# Nanobody mutations at the surface of latexin

The target is latexin from Polypteridae, the bichir family, and the sequence may cover just one domain of the protein.

Target sequence: MKELNPSYYETTRAAQVALHYTNYQHASLFSHFSYGTVKSCSLEELPGVGNKYHLVFTEDKTSSEDVMGIHTAQILFSHTETRTAPQVNCTYNDTAKANTADDEHAFYEHMRKQGKLVDGKYIPDGHGNIPAEMKPFWLLGRIASSYVMWQESSESTLYNMATVLSFQQLRPEDDFLDFEYVVLLHDMVSQEITQWSMHVRWNPTQGVKVLNYARDPRNIPFPGTAKATMSPASLS

The site combines strand residues, including latexin's Tyr122, Leu184, His186, Ile193 and Gln195, with loops around Pro124 to Gly128 and Arg218 to Ser231. The binder is a 112-residue nanobody, with three variable loops (CDR1, CDR2 and CDR3) on a framework.

Starting nanobody: EVQLVESGGGLVQAGGSLRLSCVASGITSPLILMAWYRQPPGNERDWVATILVKITFYADSVKGRFTVSRDNAKNTLYLQMNSLEPEDTATYYCWDYVDEIWGQGTLVTVSS

Predicted structure:
Amino acid sequence: MKELNPSYYETTRAAQVALHYTNYQHASLFSHFSYGTVKSCSLEELPGVGNKYHLVFTEDKTSSEDVMGIHTAQILFSHTETRTAPQVNCTYNDTAKANTADDEHAFYEHMRKQGKLVDGKYIPDGHGNIPAEMKPFWLLGRIASSYVMWQESSESTLYNMATVLSFQQLRPEDDFLDFEYVVLLHDMVSQEITQWSMHVRWNPTQGVKVLNYARDPRNIPFPGTAKATMSPASLS
Amino acid sequence: EVQLVESGGGLVQAGGSLRLSCVASGITSPLILMAWYRQPPGNERDWVATILVKITFYADSVKGRFTVSRDNAKNTLYLQMNSLEPEDTATYYCWDYVDEIWGQGTLVTVSS
């Protein structure tokens, strides 16, 4: 067991993975967990297995008050030849996670009754603005992206969702609302920005489910690693 | 048709400052992801800085000296370059992700 500095990239990375997992498992379209700060971190090196991080960290919305909003987590990054998703065990004290059941049911009934399919683009916009009527769809995108970010994380990444490029509601065939999402994820270590599509479904009793996702294979110039070979106007 | 036009380049002495502008016209999107690149004479185009929504990132060579910002009302991306060095001499280009386009560039020359 090696104690790590709470402010280092390694501790922030591990805490963010735990938070991605927690948001996917427990967040709602009306309340989500925001990262605060790491209180402590220990590294357990497991030869032939991987690195296990033992964390205590806080949520942002409650981090200024008291012990409420504290998470205890273990995150195992495997060192096998084939990359696998980090294994997460996370518990939190009752942070007074808002009871959003009434809001969720009202939103669900509104969506079922309105009769037309909804779509949106660029949430937030280039200035970080989110229209009030788009906020549940933005949070749905964040929760769905948390699944992808958890699944795709490694010891060399630190993912964040930058924006929802688009979402489109699909025609419902059961008691779920179904959507196709396209998002931008940002790896804060490499500065790589990648585009992902997700088939997402939700209802108030089952929560958010990501049925499938895929990375857009387009080769986007990476801000931190790639050199552009194109010349102006001539791009010869 | 979306077009990007850079301006503000010129000749400046080492230690000086310049502000580059990239004006986007014909846009139908909110310019979610934009970046600055530069091409030194006789060299490949290098990444300089990016703005993604409200978040900014910088190449190590320009951190602390360069700042990217945006003015929505003018659809303009800026690059504030301070403490300029001769190694900053290059043609500077802006780039937009959504429309996948480059500007035509503006030349910056830093004399010793």
């Amino acid at each position: 067991m090696k104690e790590l500095n709470p402010s280092y990239y390694e501790t922030t990375r591990a805490a963010q993975v735990a938070l991605h997992y927690t948001n996917y498992q427990h967040a709602s379209l009306f309340s989500h967990f925001s990262y605060g700060t790491v209180k402590s971190c220990s590294l357990e090196e497991l030869p032939g297995v991987g690195n296990k991080y033992h964390l205590v960290f806080t949520e942002d919305k409650t981090s200024s008050e008291d012990v409420m909003g504290i998470h205890t987590a273990q995150i195992l990054f495997s060192h096998t030849e084939t990359r696998t998703a980090p294994q997460v065990n996370c518990t939190y004290n009752d942070t007074a996670k808002a009871n959003t059941a009434d809001d969720e049911h009202a939103f669900y009934e509104h969506m079922r009754k309105q009769g037309k399919l909804v779509d949106g683009k660029y949430i937030p916009d280039g200035h970080g603005n989110i229209p009030a009527e788009m906020k549940p769809f933005w949070l749905l995108g964040r929760i769905a992206s948390s699944y992808v970010m958890w699944q795709e994380s490694s010891e060399s990444t630190l993912y964040n969702m930058a924006t929802v490029l688009s979402f489109q509601q699909l025609r419902p065939e059961d008691d779920f609302l179904d959507f196709e999402y396209v998002v931008l994820l940002h790896d804060m270590v490499s500065q790589e920005i990648t585009q992902w599509s997700m088939h997402v479904r939700w209802n108030p009793t089952q929560g958010v489910k990501v049925l499938n996702y895929a990375r857009d294979p387009r080769n986007i110039p990476f801000p931190g690693t790639a050199k552009a070979t194109m010349s102006p106007a001539s791009l010869s | 048709e979306v077009q990007l036009v850079e301006s503000g380049g010129g000749l400046v002495q080492a230690g000086g400052s310049l502000r580059l502008s990239c004006v986007a016209s014909g846009i139908t999107s909110p310019l979610i992801l934009m970046a600055w690149y530069r091409q030194p004479p006789g060299n490949e185009r290098d990444w300089v800085a990016t703005i993604l929504v409200k978040i900014t990132f910088y190449a190590d060579s320009v951190k602390g000296r360069f700042t990217v910002s945006r003015d929505n009302a003018k659809n303009t991306l800026y690059l504030q370059m301070n403490s300029l060095e001769p190694e900053d001499t290059a043609t500077y280009y802006c780039w937009d992700y959504v429309d996948e386009i480059w500007g035509q560039g503006t030349l910056v020359t830093v004399s010793s």

Numbering is sequential along each chain and follows no antibody scheme. All structures and binding outcomes here are computed, not measured. Each trial mutates the best design so far, called the reference, and is compared with it.

## F57Y

Problem: What does F57Y, which adds a hydroxyl to a CDR2 ring, do to the starting design?

Solution: F57Y ranks worse. The binder's Phe57 rests against latexin's His186 and Gln191. Tyrosine keeps those contacts and adds a hydrogen bond to His186, so the contacts alone do not explain the decline. The new bond may not repay the cost of taking the hydroxyl out of water.

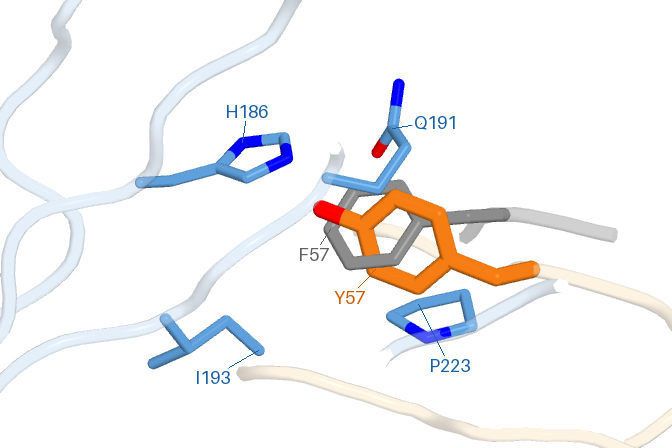
F57Y near latexin's His186, Gln191 and Ile193, with the old side chain gray, the new one orange and target residues blue. Here and below, any dashes link polar atoms that lie close in one sampled model; a bond that most other predictions lack is treated as absent in the text.

## D99H

Problem: How does the nanobody fare with D99H in CDR3?

Solution: D99H is predicted to weaken binding greatly. The binder's Asp99 has no steady contact with latexin, yet the histidine variant cannot be placed reliably on the target. No lost contact accounts for this, though the aspartate might help shape CDR3.

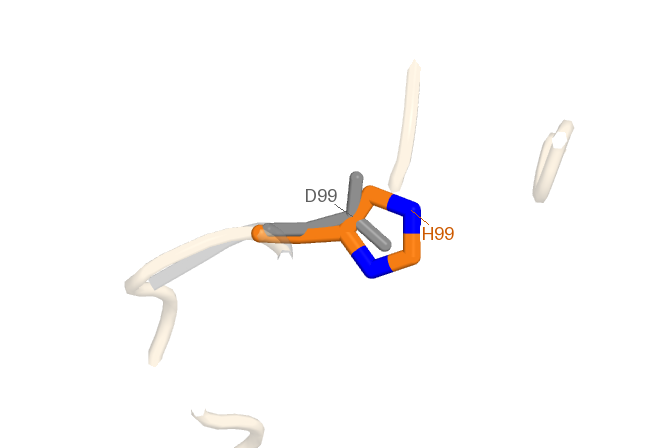
Close-up of D99H, with no target residue near enough to be drawn.

## K54Y+Y97N

Problem: What follows from K54Y+Y97N, which adds a ring to CDR2 and removes one from CDR3?

Solution: The pair ranks far worse. In the reference, the binder's Lys54 touches latexin's His127 and Gly128, while its Tyr97 lies against Leu184 and Ile220 and hydrogen-bonds to Gln195. The variant's binding mode is uncertain. Asparagine offers little to cover that nonpolar patch, but this trial cannot separate the two mutations.

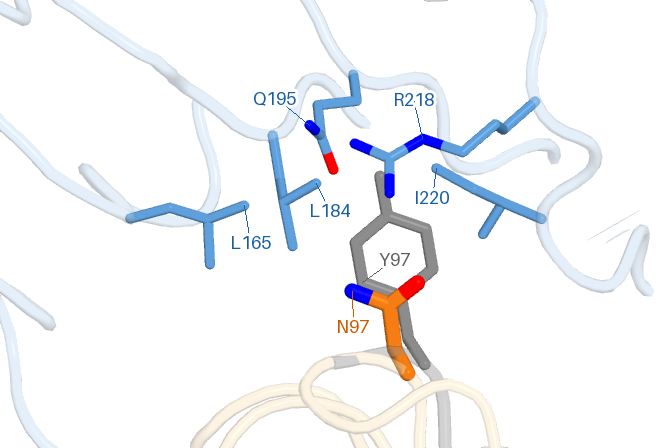
Y97N with latexin's Leu184, Gln195, Arg218 and Ile220.

## F57V+Y97R

Problem: How does F57V+Y97R, replacing a ring in both CDR2 and CDR3, compare with the reference?

Solution: This variant is expected to be a weaker binder. Its Val57 still touches latexin's Gln191 but no longer His186. Its Arg97 keeps the hydrogen bond to Gln195 but gives up tyrosine's contacts with Leu184 and Ile220. Lost packing at either position, or both, could be responsible.

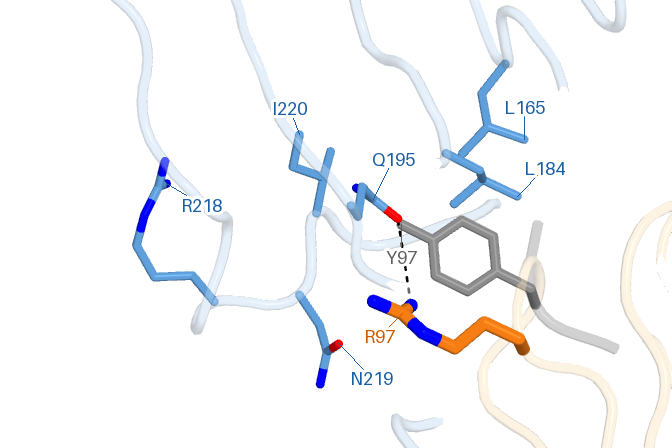
Y97R with latexin's Leu184, Gln195, Arg218 and Ile220.

## F57N

Problem: What happens when F57N puts a small amide into CDR2?

Solution: F57N is predicted to impair binding. The binder loses the ring that meets latexin's His186 and Gln191, and the model settles on no dependable arrangement. Taken with the tyrosine result, this suggests that position 57 suits a nonpolar ring, even beside polar target residues.

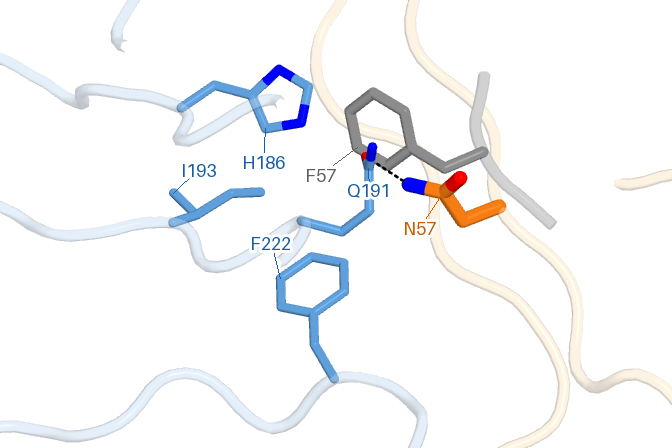
F57N with latexin's His186, Gln191 and Ile193.

## K54Y

Problem: What is the effect of K54Y by itself in CDR2?

Solution: On its own, K54Y ranks worse. The binder's Lys54 touches latexin's His127 and Gly128, whereas tyrosine meets only Gly128. A flexible chain may follow this loop more easily than a rigid ring. The decline is smaller than with K54Y+Y97N, implying that Y97N adds to the loss in that pair.

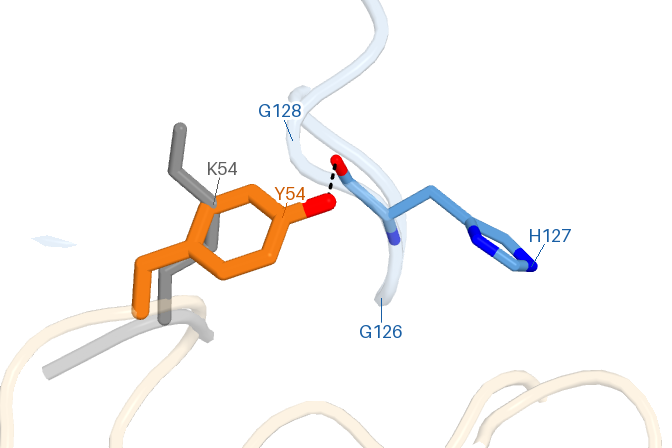
K54Y beside latexin's Gly126, His127 and Gly128.

## Y97Q

Problem: Where does Y97Q, a ring-to-amide change in CDR3, leave the design?

Solution: Y97Q is expected to make a much weaker binder. No reliable placement is found, so the new contacts are unknown. Glutamine could in principle hydrogen-bond to latexin's Gln195, but it lacks the broad face that the binder's Tyr97 presents to Leu184 and Ile220.

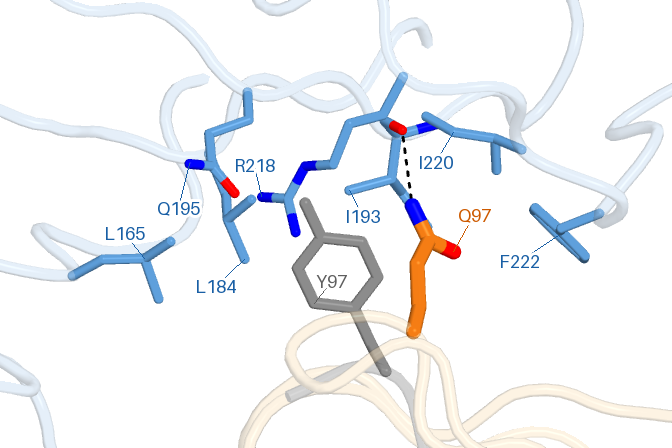
Y97Q among latexin's Leu184, Ile193, Gln195 and Ile220.

## T50L+Y97L

Problem: What comes of T50L+Y97L, placing leucine in both CDR2 and CDR3?

Solution: The double mutant ranks far worse. The binder's Thr50 only grazes latexin's Ile193, while its Tyr97 engages Leu184, Ile220 and Gln195. With both replaced, the modelled complex is too uncertain to interpret. Leucine has neither tyrosine's reach nor its hydroxyl, but T50L may also contribute.

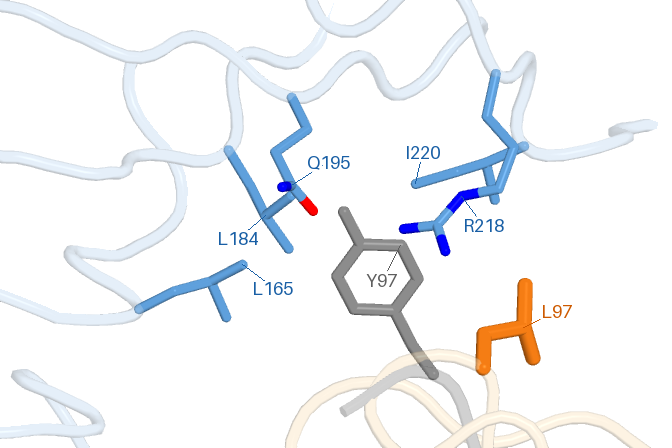
Y97L with latexin's Leu184, Gln195 and Ile220.

## Y97F

Problem: What does removing a CDR3 hydroxyl through Y97F do?

Solution: Y97F is predicted to weaken binding. The binder's Phe97 keeps the contacts with latexin's Leu184 and Ile220 but cannot hydrogen-bond to Gln195. A new contact between the binder's Phe57 and the target's Ile193 does not make up the difference. Across the variants at position 97, the likely lesson is that both ring and hydroxyl matter.

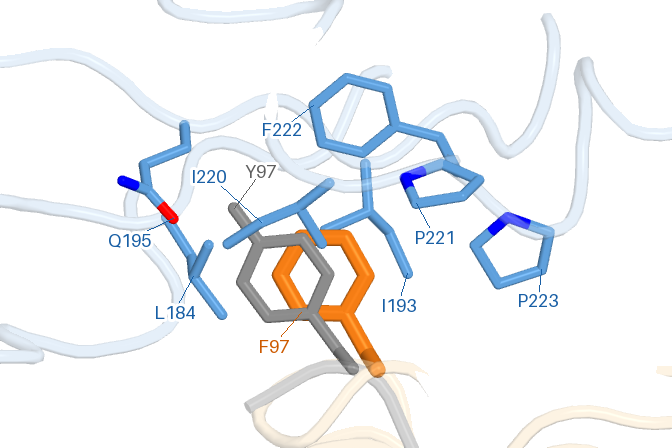
Y97F with latexin's Leu184, Gln195 and Ile220.

## L31G

Problem: With the starting design still the reference, what does L31G in CDR1 do?

Solution: L31G ranks far better and becomes the reference. The binder's residue 31 only brushes latexin's Gly126, as either leucine or glycine, so direct contacts do not explain the gain. Glycine allows backbone angles that other residues disfavor, which may help CDR1 fit the target.

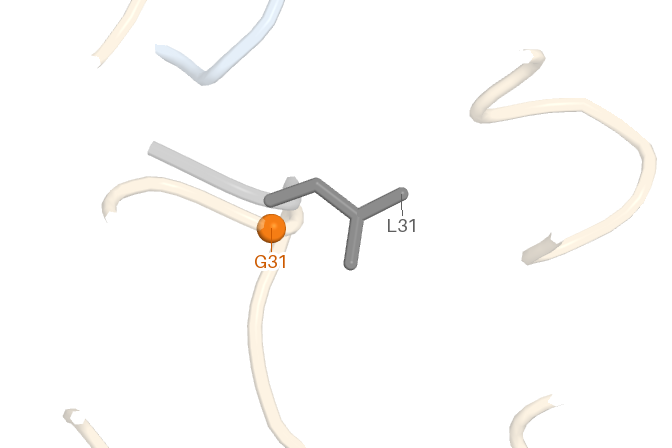
Close-up of L31G, where no target residue lies close enough to be shown.

## P30G

Problem: How does P30G, next door in CDR1, affect the design carrying L31G?

Solution: P30G is predicted to strengthen binding and is carried forward. The binder's Pro30 leans on latexin's Tyr122, whereas glycine only skims Gly126 and His127. Elsewhere, the binder's Ser29 gains a backbone-to-backbone hydrogen bond with the target's Gly126, its Ile32 reaches Thr163, and its Phe57 reaches Ile193.

In exchange, the binder's Lys54 leaves latexin's His127 and Gly128, and its Glu100 loses packing against Arg218. Removing proline's constraint plausibly lets the loop settle into a better overall fit.

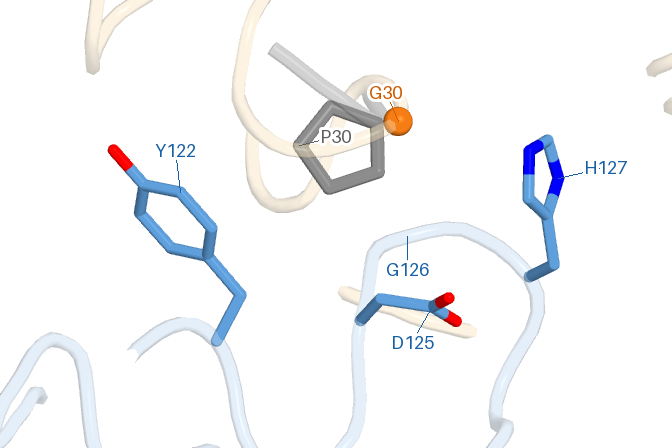
P30G beside latexin's Tyr122, Asp125, Gly126 and His127.

## L52T

Problem: What results when L52T puts a shorter, polar side chain into CDR2?

Solution: Binding is predicted to weaken sharply with L52T. In the reference, the binder's Leu52 nestles against latexin's Ala162, His186 and Ile193. Threonine retains only a faint touch on Ile193, probably leaving a largely nonpolar part of the strands poorly covered.

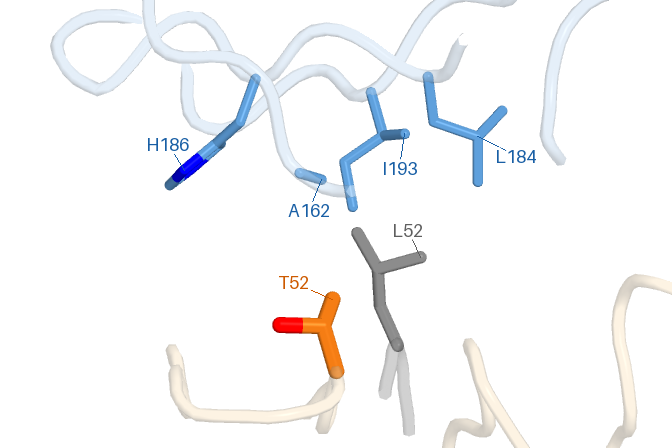
L52T with latexin's Ala162, Leu184, His186 and Ile193.

## G30D

Problem: How does the reference respond to G30D, an acidic side chain in CDR1?

Solution: G30D ranks worse. Like glycine, the binder's Asp30 makes only glancing contact with latexin's Gly126 and His127. The binder's Ile32 gains contact with that Gly126, but its Ser29 loses the backbone hydrogen bond to it. The bond is absent with both proline and aspartate at position 30, suggesting that it depends on glycine's freedom.

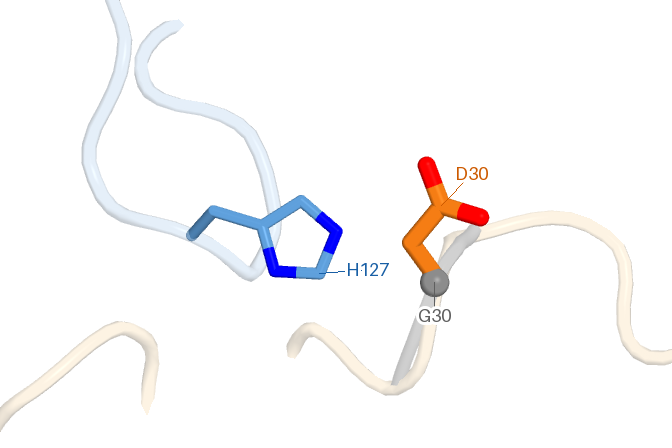
G30D near latexin's His127, with the old binder laid onto the new pose.

## S29H+E100D

Problem: What does S29H+E100D do by enlarging a CDR1 residue and shortening a CDR3 acid?

Solution: The pair is predicted to improve binding and becomes the reference. The binder's His29 preserves serine's contact with latexin's Tyr122 and its backbone hydrogen bond to Gly126. Its Asp100 keeps the salt bridge to the target's Arg218 and now also lies snugly against that residue. Histidine may offer the tyrosine more surface, and the shorter acid may fit more closely, but neither mutation is tested alone.

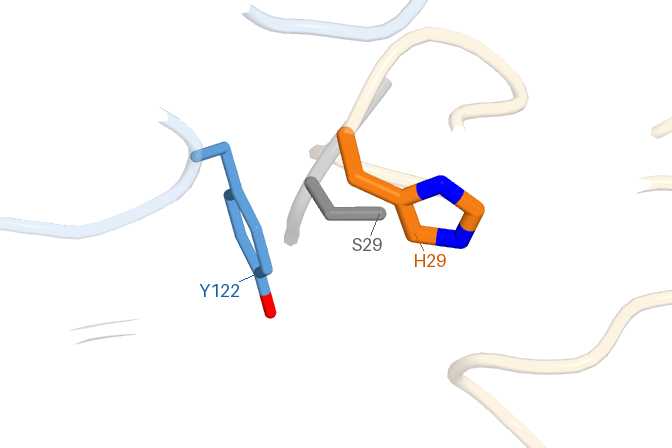
S29H beside latexin's Tyr122.

## L33M

Problem: What is the effect of L33M, exchanging a branched CDR1 side chain for an unbranched one?

Solution: L33M is expected to give a weaker binder. The binder's Leu33 touches both Ile193 and Ile220 of latexin, while methionine keeps only Ile193. Both side chains are nonpolar, so shape probably matters, with leucine's fork spanning the two isoleucines.

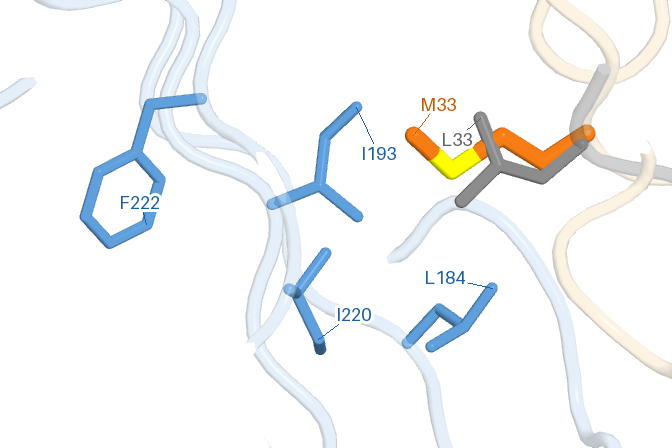
L33M with latexin's Leu184, Ile193 and Ile220.

## I55R

Problem: What happens when I55R brings a positive charge into CDR2?

Solution: I55R ranks about the same, and the reference stays as it is. The binder's Ile55 scarcely meets latexin's His186, and arginine makes only light contact with Asn160, His186 and Met188. The position appears peripheral enough to accept a very different side chain.

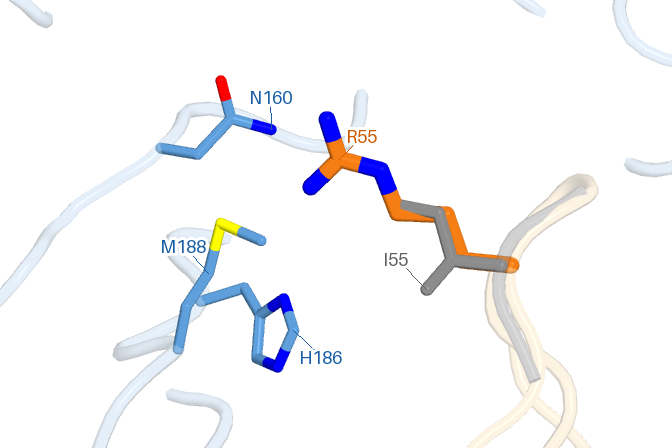
I55R near latexin's Asn160, His186 and Met188.

## The final design

The best design carries S29H+P30G+L31G+E100D. It ranks far better than the starting nanobody, and its interface is predicted with confidence.

Final nanobody: EVQLVESGGGLVQAGGSLRLSCVASGITHGGILMAWYRQPPGNERDWVATILVKITFYADSVKGRFTVSRDNAKNTLYLQMNSLEPEDTATYYCWDYVDDIWGQGTLVTVSS

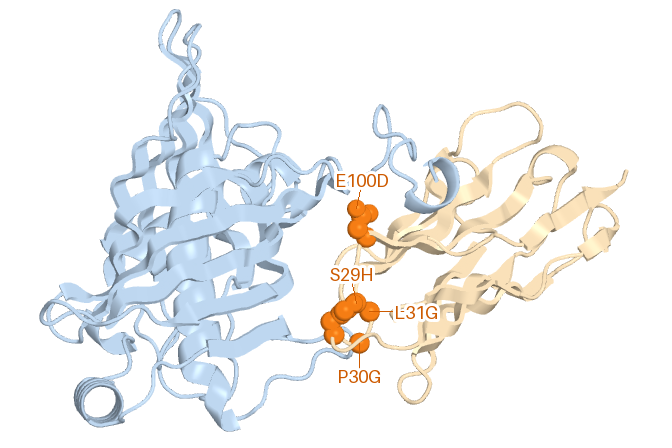
The final complex, with latexin pale blue, the nanobody pale orange and the side chains that differ from the start as orange spheres.

## What latexin wants from a binder

The predictions favor well-fitted nonpolar side chains over latexin's strands. The binder's Leu52 covers the target's Ala162, His186 and Ile193, its Leu33 spans Ile193 and Ile220, and its Phe57 meets His186, Gln191 and Ile193. Position 97 does best with tyrosine, whose ring covers latexin's Leu184 and Ile220 while its hydroxyl bonds to Gln195.

In CDR1, the predictions favor glycine at 30 and 31, with residue 29 beside latexin's Tyr122 and backbone-bonded to Gly126. An acid at binder position 100 pairs with the target's Arg218, although His29 and Asp100 are supported only as a pair.

Other binder residues contribute modelled contacts but remain untested. Ile32 meets latexin's Tyr122, Asp125, Thr163 and Leu165. The aromatic Tyr37, Trp47, Trp95 and Trp102 line the target's loop from Ile220 to Ala228, and Glu44 forms a salt bridge with its Lys227.

The predictions disfavor a short polar residue at binder position 52, polar groups at 57, methionine at 33, tyrosine at 54, proline or aspartate at 30, and losing either the ring or the hydroxyl at 97. Position 55 tolerates arginine, but sparse contact is no guarantee of tolerance: replacing Asp99 with histidine is predicted to be very costly.